A nanobody against muconolactone D-isomerase

The target is muconolactone D-isomerase: MREFLVEITTTVPEGTDPAEVDRRRAAEAVRAAELAAAGNLVRLWRPVGELRSIGVWRAADEAELHEKVLGTLPLRPWMTPTVTPLESHPNDPARVDGSR

The starting binder is a nanobody (VHH): DVQLVESGGGLVQAGGSLRLSCAASGFTMRISFVYWGRQAPGKGREWVSDILADGSGAYYASSVKGRFTISRDNAKNTLYLQMNNLKPEDTALYYCVKGPTSPTSPPPVWGQGTQVTVSS

Backbone model:
């Protein structure tokens, strides 16, 4: 699998029921846990003081990331994702030397 | 350019049905999402429905749940709203909205809308 840095801003549409927002957020948490168990969601952060997310995601390629990973999130219709493909840096302390 | 063109509105008696279409151009719905909204005379905008690209979820406002069905045809880049058992309170301008693609994108793009008028 390839890794991607994904930055997501979520914008609730004007005139959306607060109950629907709550239900969608609850469903989002469930789906995110499923994607984490499947290996598609690795890490997820929120910048301090901001309501957006930054995460490391995995998929076979960027098309699969958009269509079959991010596209299955209940909040996806309200999201604006920015995707940056990643590769291992030579100085990455998590790099497993010799195993490749 | 991004464009959204709604059609299928009209005058219909209460209990009737209409099917709305939202034809999108200048972007691909598969990875950029479009949703249905409406605005009744003298009222604020109301989100009505959206659907995930893979069909794993379709979502509705409580006021239309069970009566409206959203669908999409990705090959035609078109979003649909089947409206059954229409009521006078469903009278509104129905429009589709493309959300922003990135944090630095222009504001959401709105269609011109299609009028739905439900008479008793």
């Amino acid at each position: 699998m390839r890794e991607f840095l994904v930055e997501i801003t979520t914008t609730v549409p004007e005139g959306t029921d607060p109950a629907e927002v709550d239900r969608r957020r609850a469903a989002e948490a469930v789906r995110a846990a499923e994607l984490a168990a499947a290996g598609n969601l690795v890490r997820l952060w929120r910048p301090v003081g901001e309501l957006r997310s930054i995460g490391v995601w995995r998929a076979a390629d960027e098309a699969e990331l958009h269509e079959k990973v991010l596209g299955t999130l209940p909040l996806r219709p309200w999201m604006t994702p920015t995707v940056t493909p990643l590769e291992s840096h030579p100085n990455d302390p998590a790099r497993v030397d010799g195993s490749r | 350019d991004v464009q959204l063109v709604e059609s299928g509105g009209g005058l219909v008696q209460a209990g009737g049905s209409l099917r709305l279409s939202c034809a999108a151009s200048g972007f691909t719905m598969r990875i950029s999402f479009v949703y249905w909204g409406r605005q009744a005379p003298g009222k604020g905008r109301e989100w009505v429905s959206d659907i995930l690209a893979d069909g794993s979820g379709a979502y509705y406002a409580s006021s239309v749940k069970g009566r409206f069905t959203i669908s999409r045809d990705n090959a035609k880049n078109t979003l649909y709203l089947q409206m059954n058992n229409l009521k006078p309170e469903d009278t509104a301008l129905y429009y589709c909205v493309k959300g922003p693609t990135s944090p630095t994108s222009p504001p959401p793009v709105w269609g011109q809308g299609t009028q739905v008028t439900v008479s008793s």

Residues are numbered sequentially along each chain, not by an antibody scheme. All structures and binding outcomes here are predictions from modeled interfaces, not measurements.

The site spans target residues 7 to 24 and 63 to 82. In the starting binder, CDR1 lies against target H66, E67, R76 and P77. In CDR2, L52 covers target T72, L73, P74 and P77, while D50 pairs with target R24 and hydrogen-bonds to W78. Framework residues R45 and W47 meet the target loop around E14, and CDR3 reaches the target strand at T80.

The first step, I31->Y in CDR1, is predicted to weaken binding. Like isoleucine, the tyrosine rests on target H66 and makes a backbone hydrogen bond to R76, so the contacts do not explain the decline. The starting design remains the baseline, the best so far, on which each step builds.

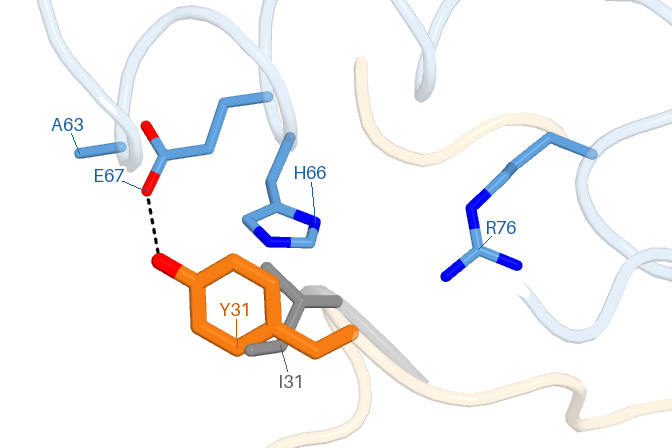
I31->Y is shown with the old side chain in gray, the new one in orange, and target A63, H66, E67 and R76 in blue. Here and below, any dashes link polar atoms that lie close in one sampled model; the description keeps to bonds found in a majority of the models.

Combining F33->Y, D50->E and S102->N is expected to hurt binding greatly, and the variant cannot be placed reliably. In the baseline, F33 lies on target R76 and P77, D50 bridges to target R24, and S102 grazes the target strand. An added hydroxyl or longer acid may spoil a close fit, but the effects cannot be separated.

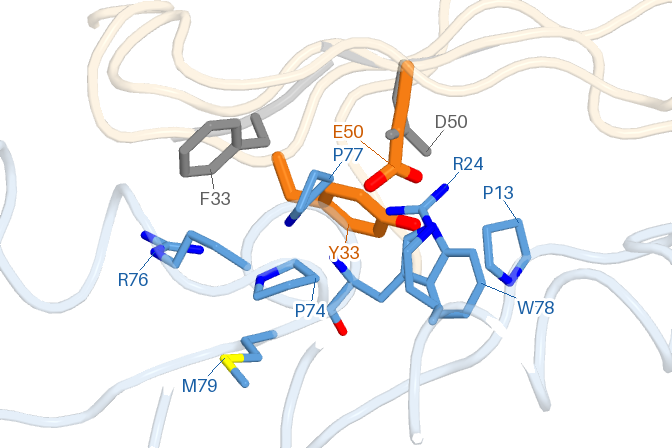
F33->Y and D50->E are laid onto the baseline pose beside target R24, R76, P77 and W78.

With T101->I in CDR3, predicted affinity decreases sharply. The threonine only brushes target T80 and P81, yet the variant has no dependable binding mode. Such light contacts offer little explanation, and the baseline stands.

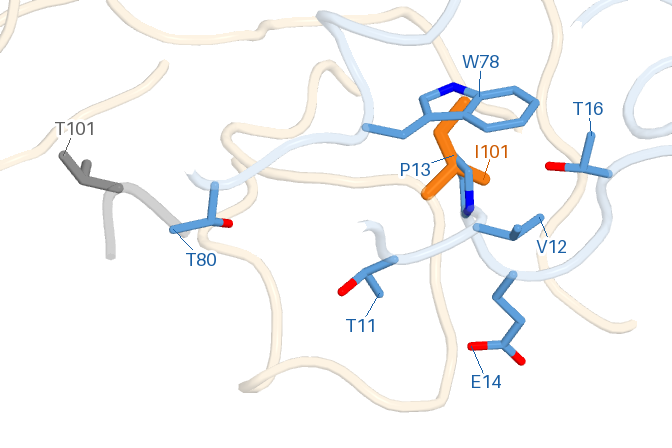
T101->I is overlaid on the baseline pose near target P13, W78 and T80.

Next, I31->Y, S32->D and G99->P together are predicted to strengthen binding. Y31 now lies across target A63, H66 and E67, though without its backbone bond to R76. Binder positions 32 and 99 had no steady contact; now D32 forms a salt bridge with target R76, and P99 skims target P77, M79 and T80. Since the tyrosine alone was unfavorable, the charge pair or a stiffer CDR3 may be responsible, but neither is isolated. All three enter the baseline.

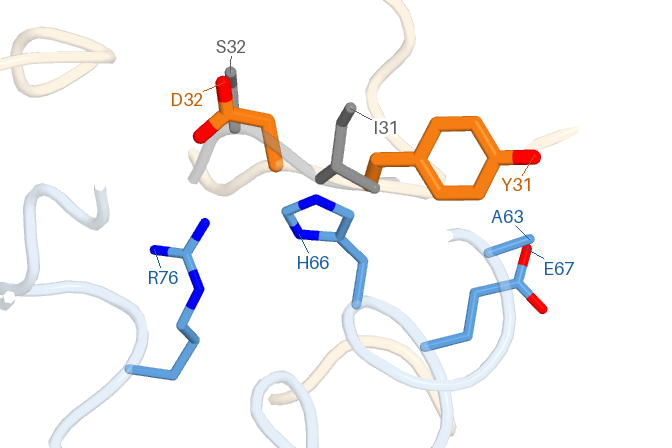
I31->Y and S32->D appear with target A63, H66, E67 and R76.

With T101->L, predicted affinity increases sharply. The leucine only grazes target T80, where threonine also reached P81, so the gain seems indirect. Binder A53 now sits against target G71 with a backbone-to-backbone hydrogen bond, and binder P99 settles onto target W78. Leucine lacks the beta branch of threonine and isoleucine and may let CDR3 seat differently, although isoleucine was tried on an earlier baseline. L101 is carried forward.

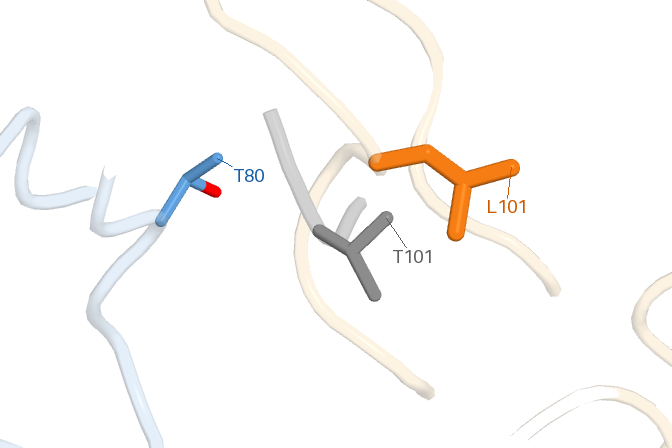
T101->L is shown beside target T80.

F33->G in CDR1 is expected to hurt binding. The ring covered target G71, R76 and P77, whereas glycine hardly reaches the latter two. Binder A53 also loses its bond to target G71, and binder Y59 leaves target P74. The ring probably both fills space and supports neighboring CDR2, and it stays.

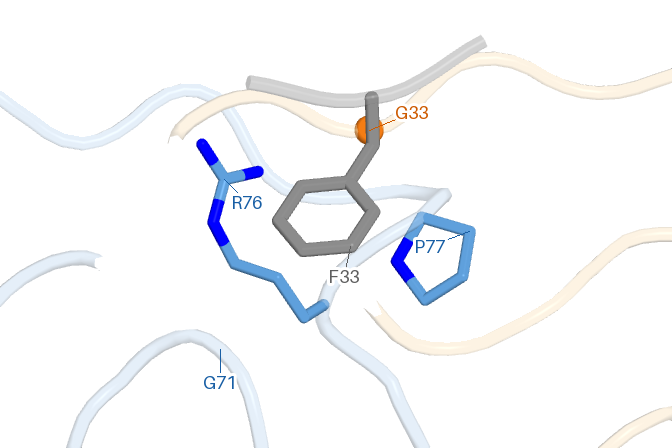
F33->G is shown with target G71, R76 and P77.

Together, A53->V, P100->M and P108->S are predicted to weaken binding. V53 still touches target G71 but loses the backbone bond, perhaps because its bulk holds the chains apart. M100 gives up proline's backbone bond to target T80, while binder position 108 has no steady contact either way. Either lost bond could matter, and none of the three is kept.

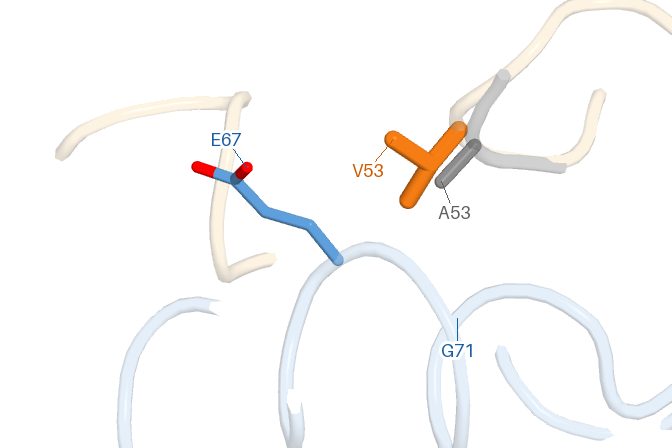
A53->V appears beside target E67 and G71.

P100->M alone decreases predicted affinity greatly. Here the backbone bond to target T80 survives, but binder D32 loses its salt bridge to target R76 and binder P99 comes off target W78. Proline's rigid ring plausibly maintains a loop shape that other contacts depend on, so its role may go beyond its own bond.

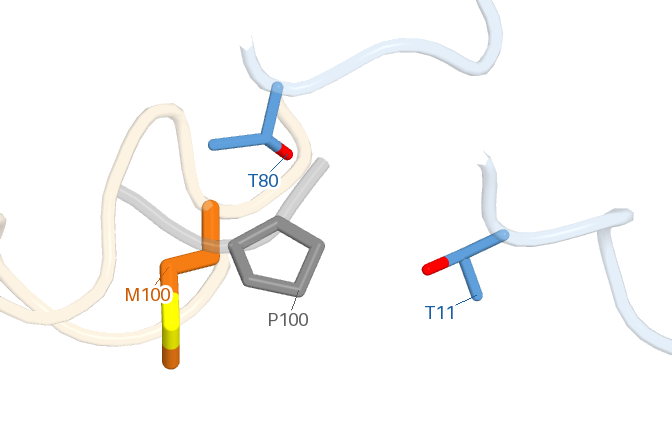
P100->M is shown with target T11 and T80.

In CDR2, L52->D is expected to hurt binding severely. Leucine lay across target T72, L73, P74 and P77, and with aspartate no convincing complex emerges. This patch is largely nonpolar, so a carboxylate would probably shed water without finding a compensating partner.

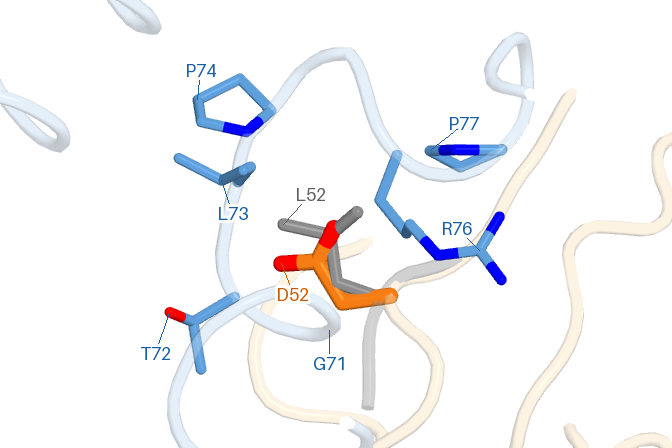
L52->D is laid onto the baseline pose against target T72, L73, P74 and P77.

S102->G in CDR3 is predicted to weaken binding substantially. Locally little changes: serine brushes target T80, and glycine brushes T80 and T82. Farther off, binder D32 loses its salt bridge to target R76, while target G71 loses both its contact with binder F33 and its bond to binder A53. A more flexible CDR3 may unsettle how the whole nanobody sits.

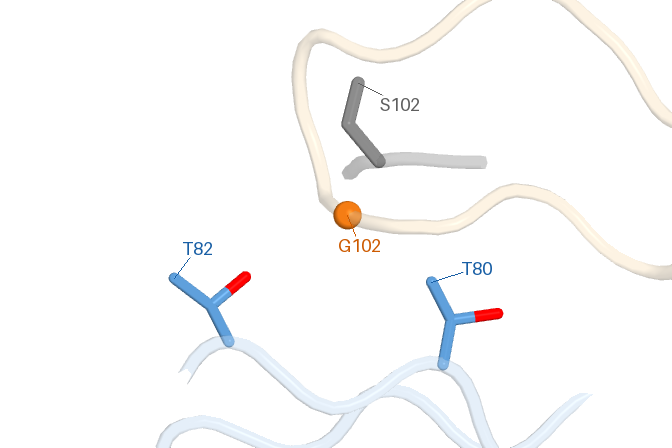
S102->G appears with target T80 and T82.

With A53->V, P100->M and P107->I, predicted affinity decreases steeply. V53 and M100 lie against target G71 and T80 respectively, but neither keeps its backbone hydrogen bond, and binder P99 leaves target W78. Binder position 107 makes no steady contact before or after. Larger side chains seem a poor exchange for those bonds.

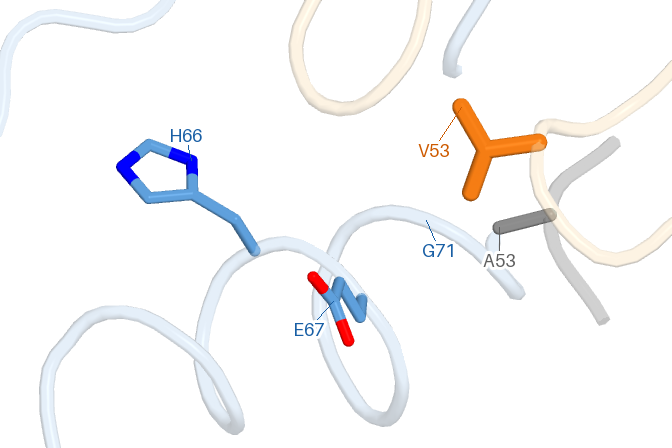
A53->V is shown near target H66, E67 and G71.

L52->N, A53->V and P100->M are together expected to hurt binding badly, and the model finds no trustworthy placement. The step puts a polar amide where leucine covered target L73, P74 and P77, and alters the residues bonded to target G71 and T80. P100->M is already costly alone, so the asparagine's share is unknown.

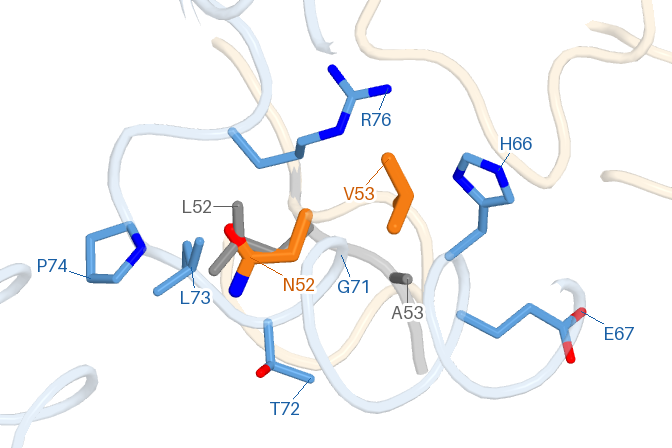
L52->N and A53->V are overlaid on the baseline pose near target G71, T72, L73 and P74.

The combination F33->L, I51->V and Y59->D is predicted to weaken binding greatly, leaving the complex poorly defined. In the baseline, F33 covers target G71, R76 and P77, Y59 leans on target R24 and P74, and I51 just reaches target P77. Losing two aromatic surfaces is a plausible cause, even though the new acid might have paired with an arginine.

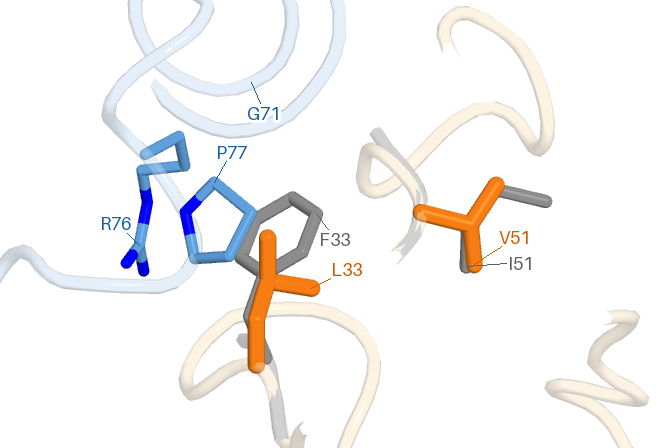
F33->L and I51->V appear with target G71, R76 and P77.

For L52->Y, D54->H and P103->Q, predicted affinity decreases markedly, and the new contacts cannot be read with confidence. Binder D54 only skimmed target E67 and K68, as binder P103 did target T9, T80 and T82. L52 was the most closely packed, so crowding by tyrosine is one possibility.

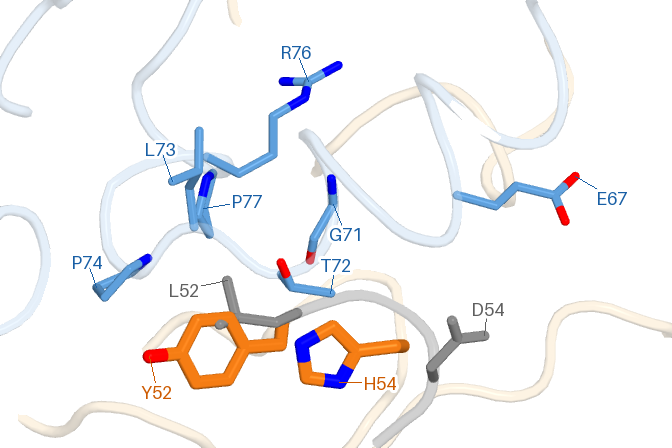
L52->Y and D54->H are shown with target E67, T72, L73, P74 and P77.

R30->K, D54->K and S56->D are expected to hurt binding greatly, with no reliable arrangement of the two chains. Binder R30 had a salt bridge to target E67, D54 lay lightly against target E67 and K68, and S56 grazed target G71 and T72. Rearranging charges along this edge may upset its pairing, though no single substitution can be blamed.

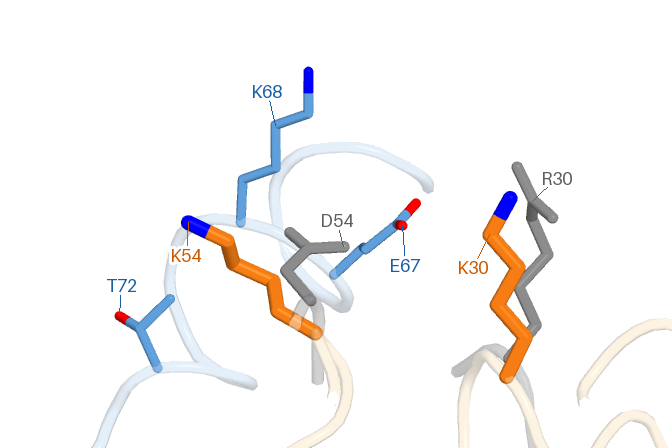
R30->K and D54->K appear beside target E67, K68 and T72.

P103->N in CDR3 is predicted to strengthen binding. Proline merely skimmed target T9, T80 and T82. Asparagine hydrogen-bonds to the target backbone at E7 and T9 and also bonds to the T9 and T82 side chains, while binder S56 closes onto target T72. An amide can both donate and accept hydrogen bonds, which probably suits these polar strands. N103 joins the baseline.

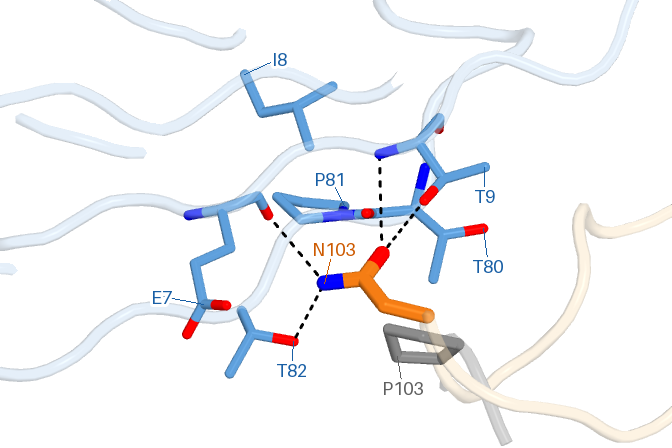
P103->N is shown with target E7, T9, T80 and T82.

With R30->N, F33->S and P99->Y, predicted affinity decreases sharply. S33 gains hydrogen bonds to target R76 and P77 but leaves G71, and Y99 lies on target P13 and W78 instead of W78 and M79. The salt bridges to target E67 and R76 both disappear, as do binder A53's bond to target G71 and binder Y31's contact with target A63. The new bonds apparently cannot repay these losses, and the baseline holds.

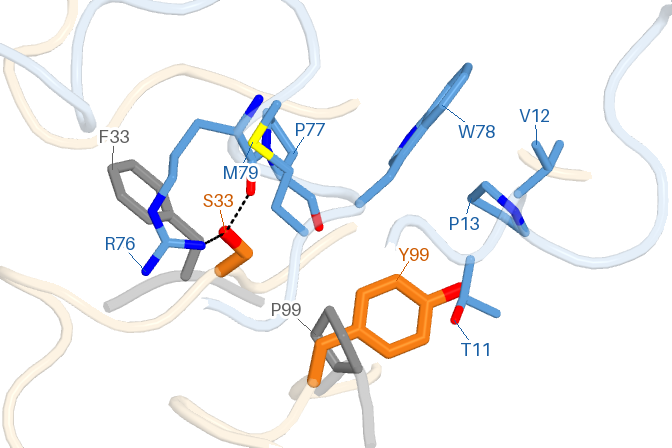
P99->Y and F33->S appear with target P13, R76, P77, W78 and M79.

The best design carries I31->Y, S32->D, G99->P, T101->L and P103->N. Its interface is modeled with confidence, and it is predicted to bind far more strongly than the starting nanobody.

Its sequence is: DVQLVESGGGLVQAGGSLRLSCAASGFTMRYDFVYWGRQAPGKGREWVSDILADGSGAYYASSVKGRFTISRDNAKNTLYLQMNNLKPEDTALYYCVKPPLSNTSPPPVWGQGTQVTVSS

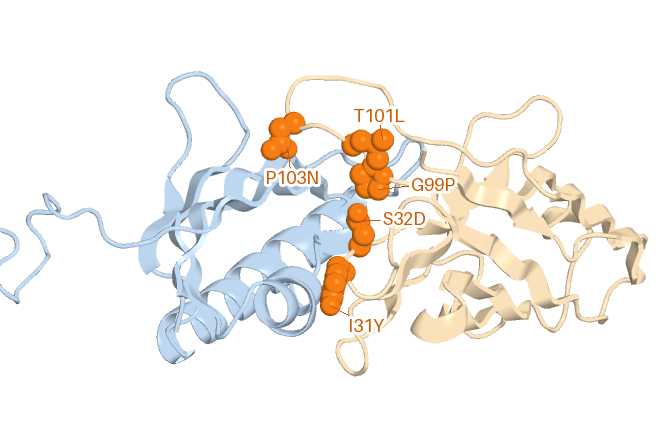
The whole final complex shows the target in pale blue and the binder in pale orange, with side chains that differ from the start as orange spheres.

The predictions favor a binder that covers target G71 to P77 with nonpolar side chains: phenylalanine at 33, leucine at 52 and a small alanine at 53 that lets the backbones meet. Around these, the favored design pairs binder R30, D32 and D50 with target E67, R76 and R24 respectively, and lays Y31 along the target helix at H66. Framework R45 and W47 hold the target's E14 loop, though neither was varied. In CDR3, the predictions favor prolines at 99 and 100, leucine at 101, serine at 102 and an asparagine at 103 that bonds to the target strands.

They disfavor an acid at binder position 52, glycine at 33 or 102, methionine at 100 and, at least in the starting design, isoleucine at 101. More broadly, they count against changes that sacrifice the salt bridge to target R76 or the backbone bond to target G71, even when new contacts form elsewhere.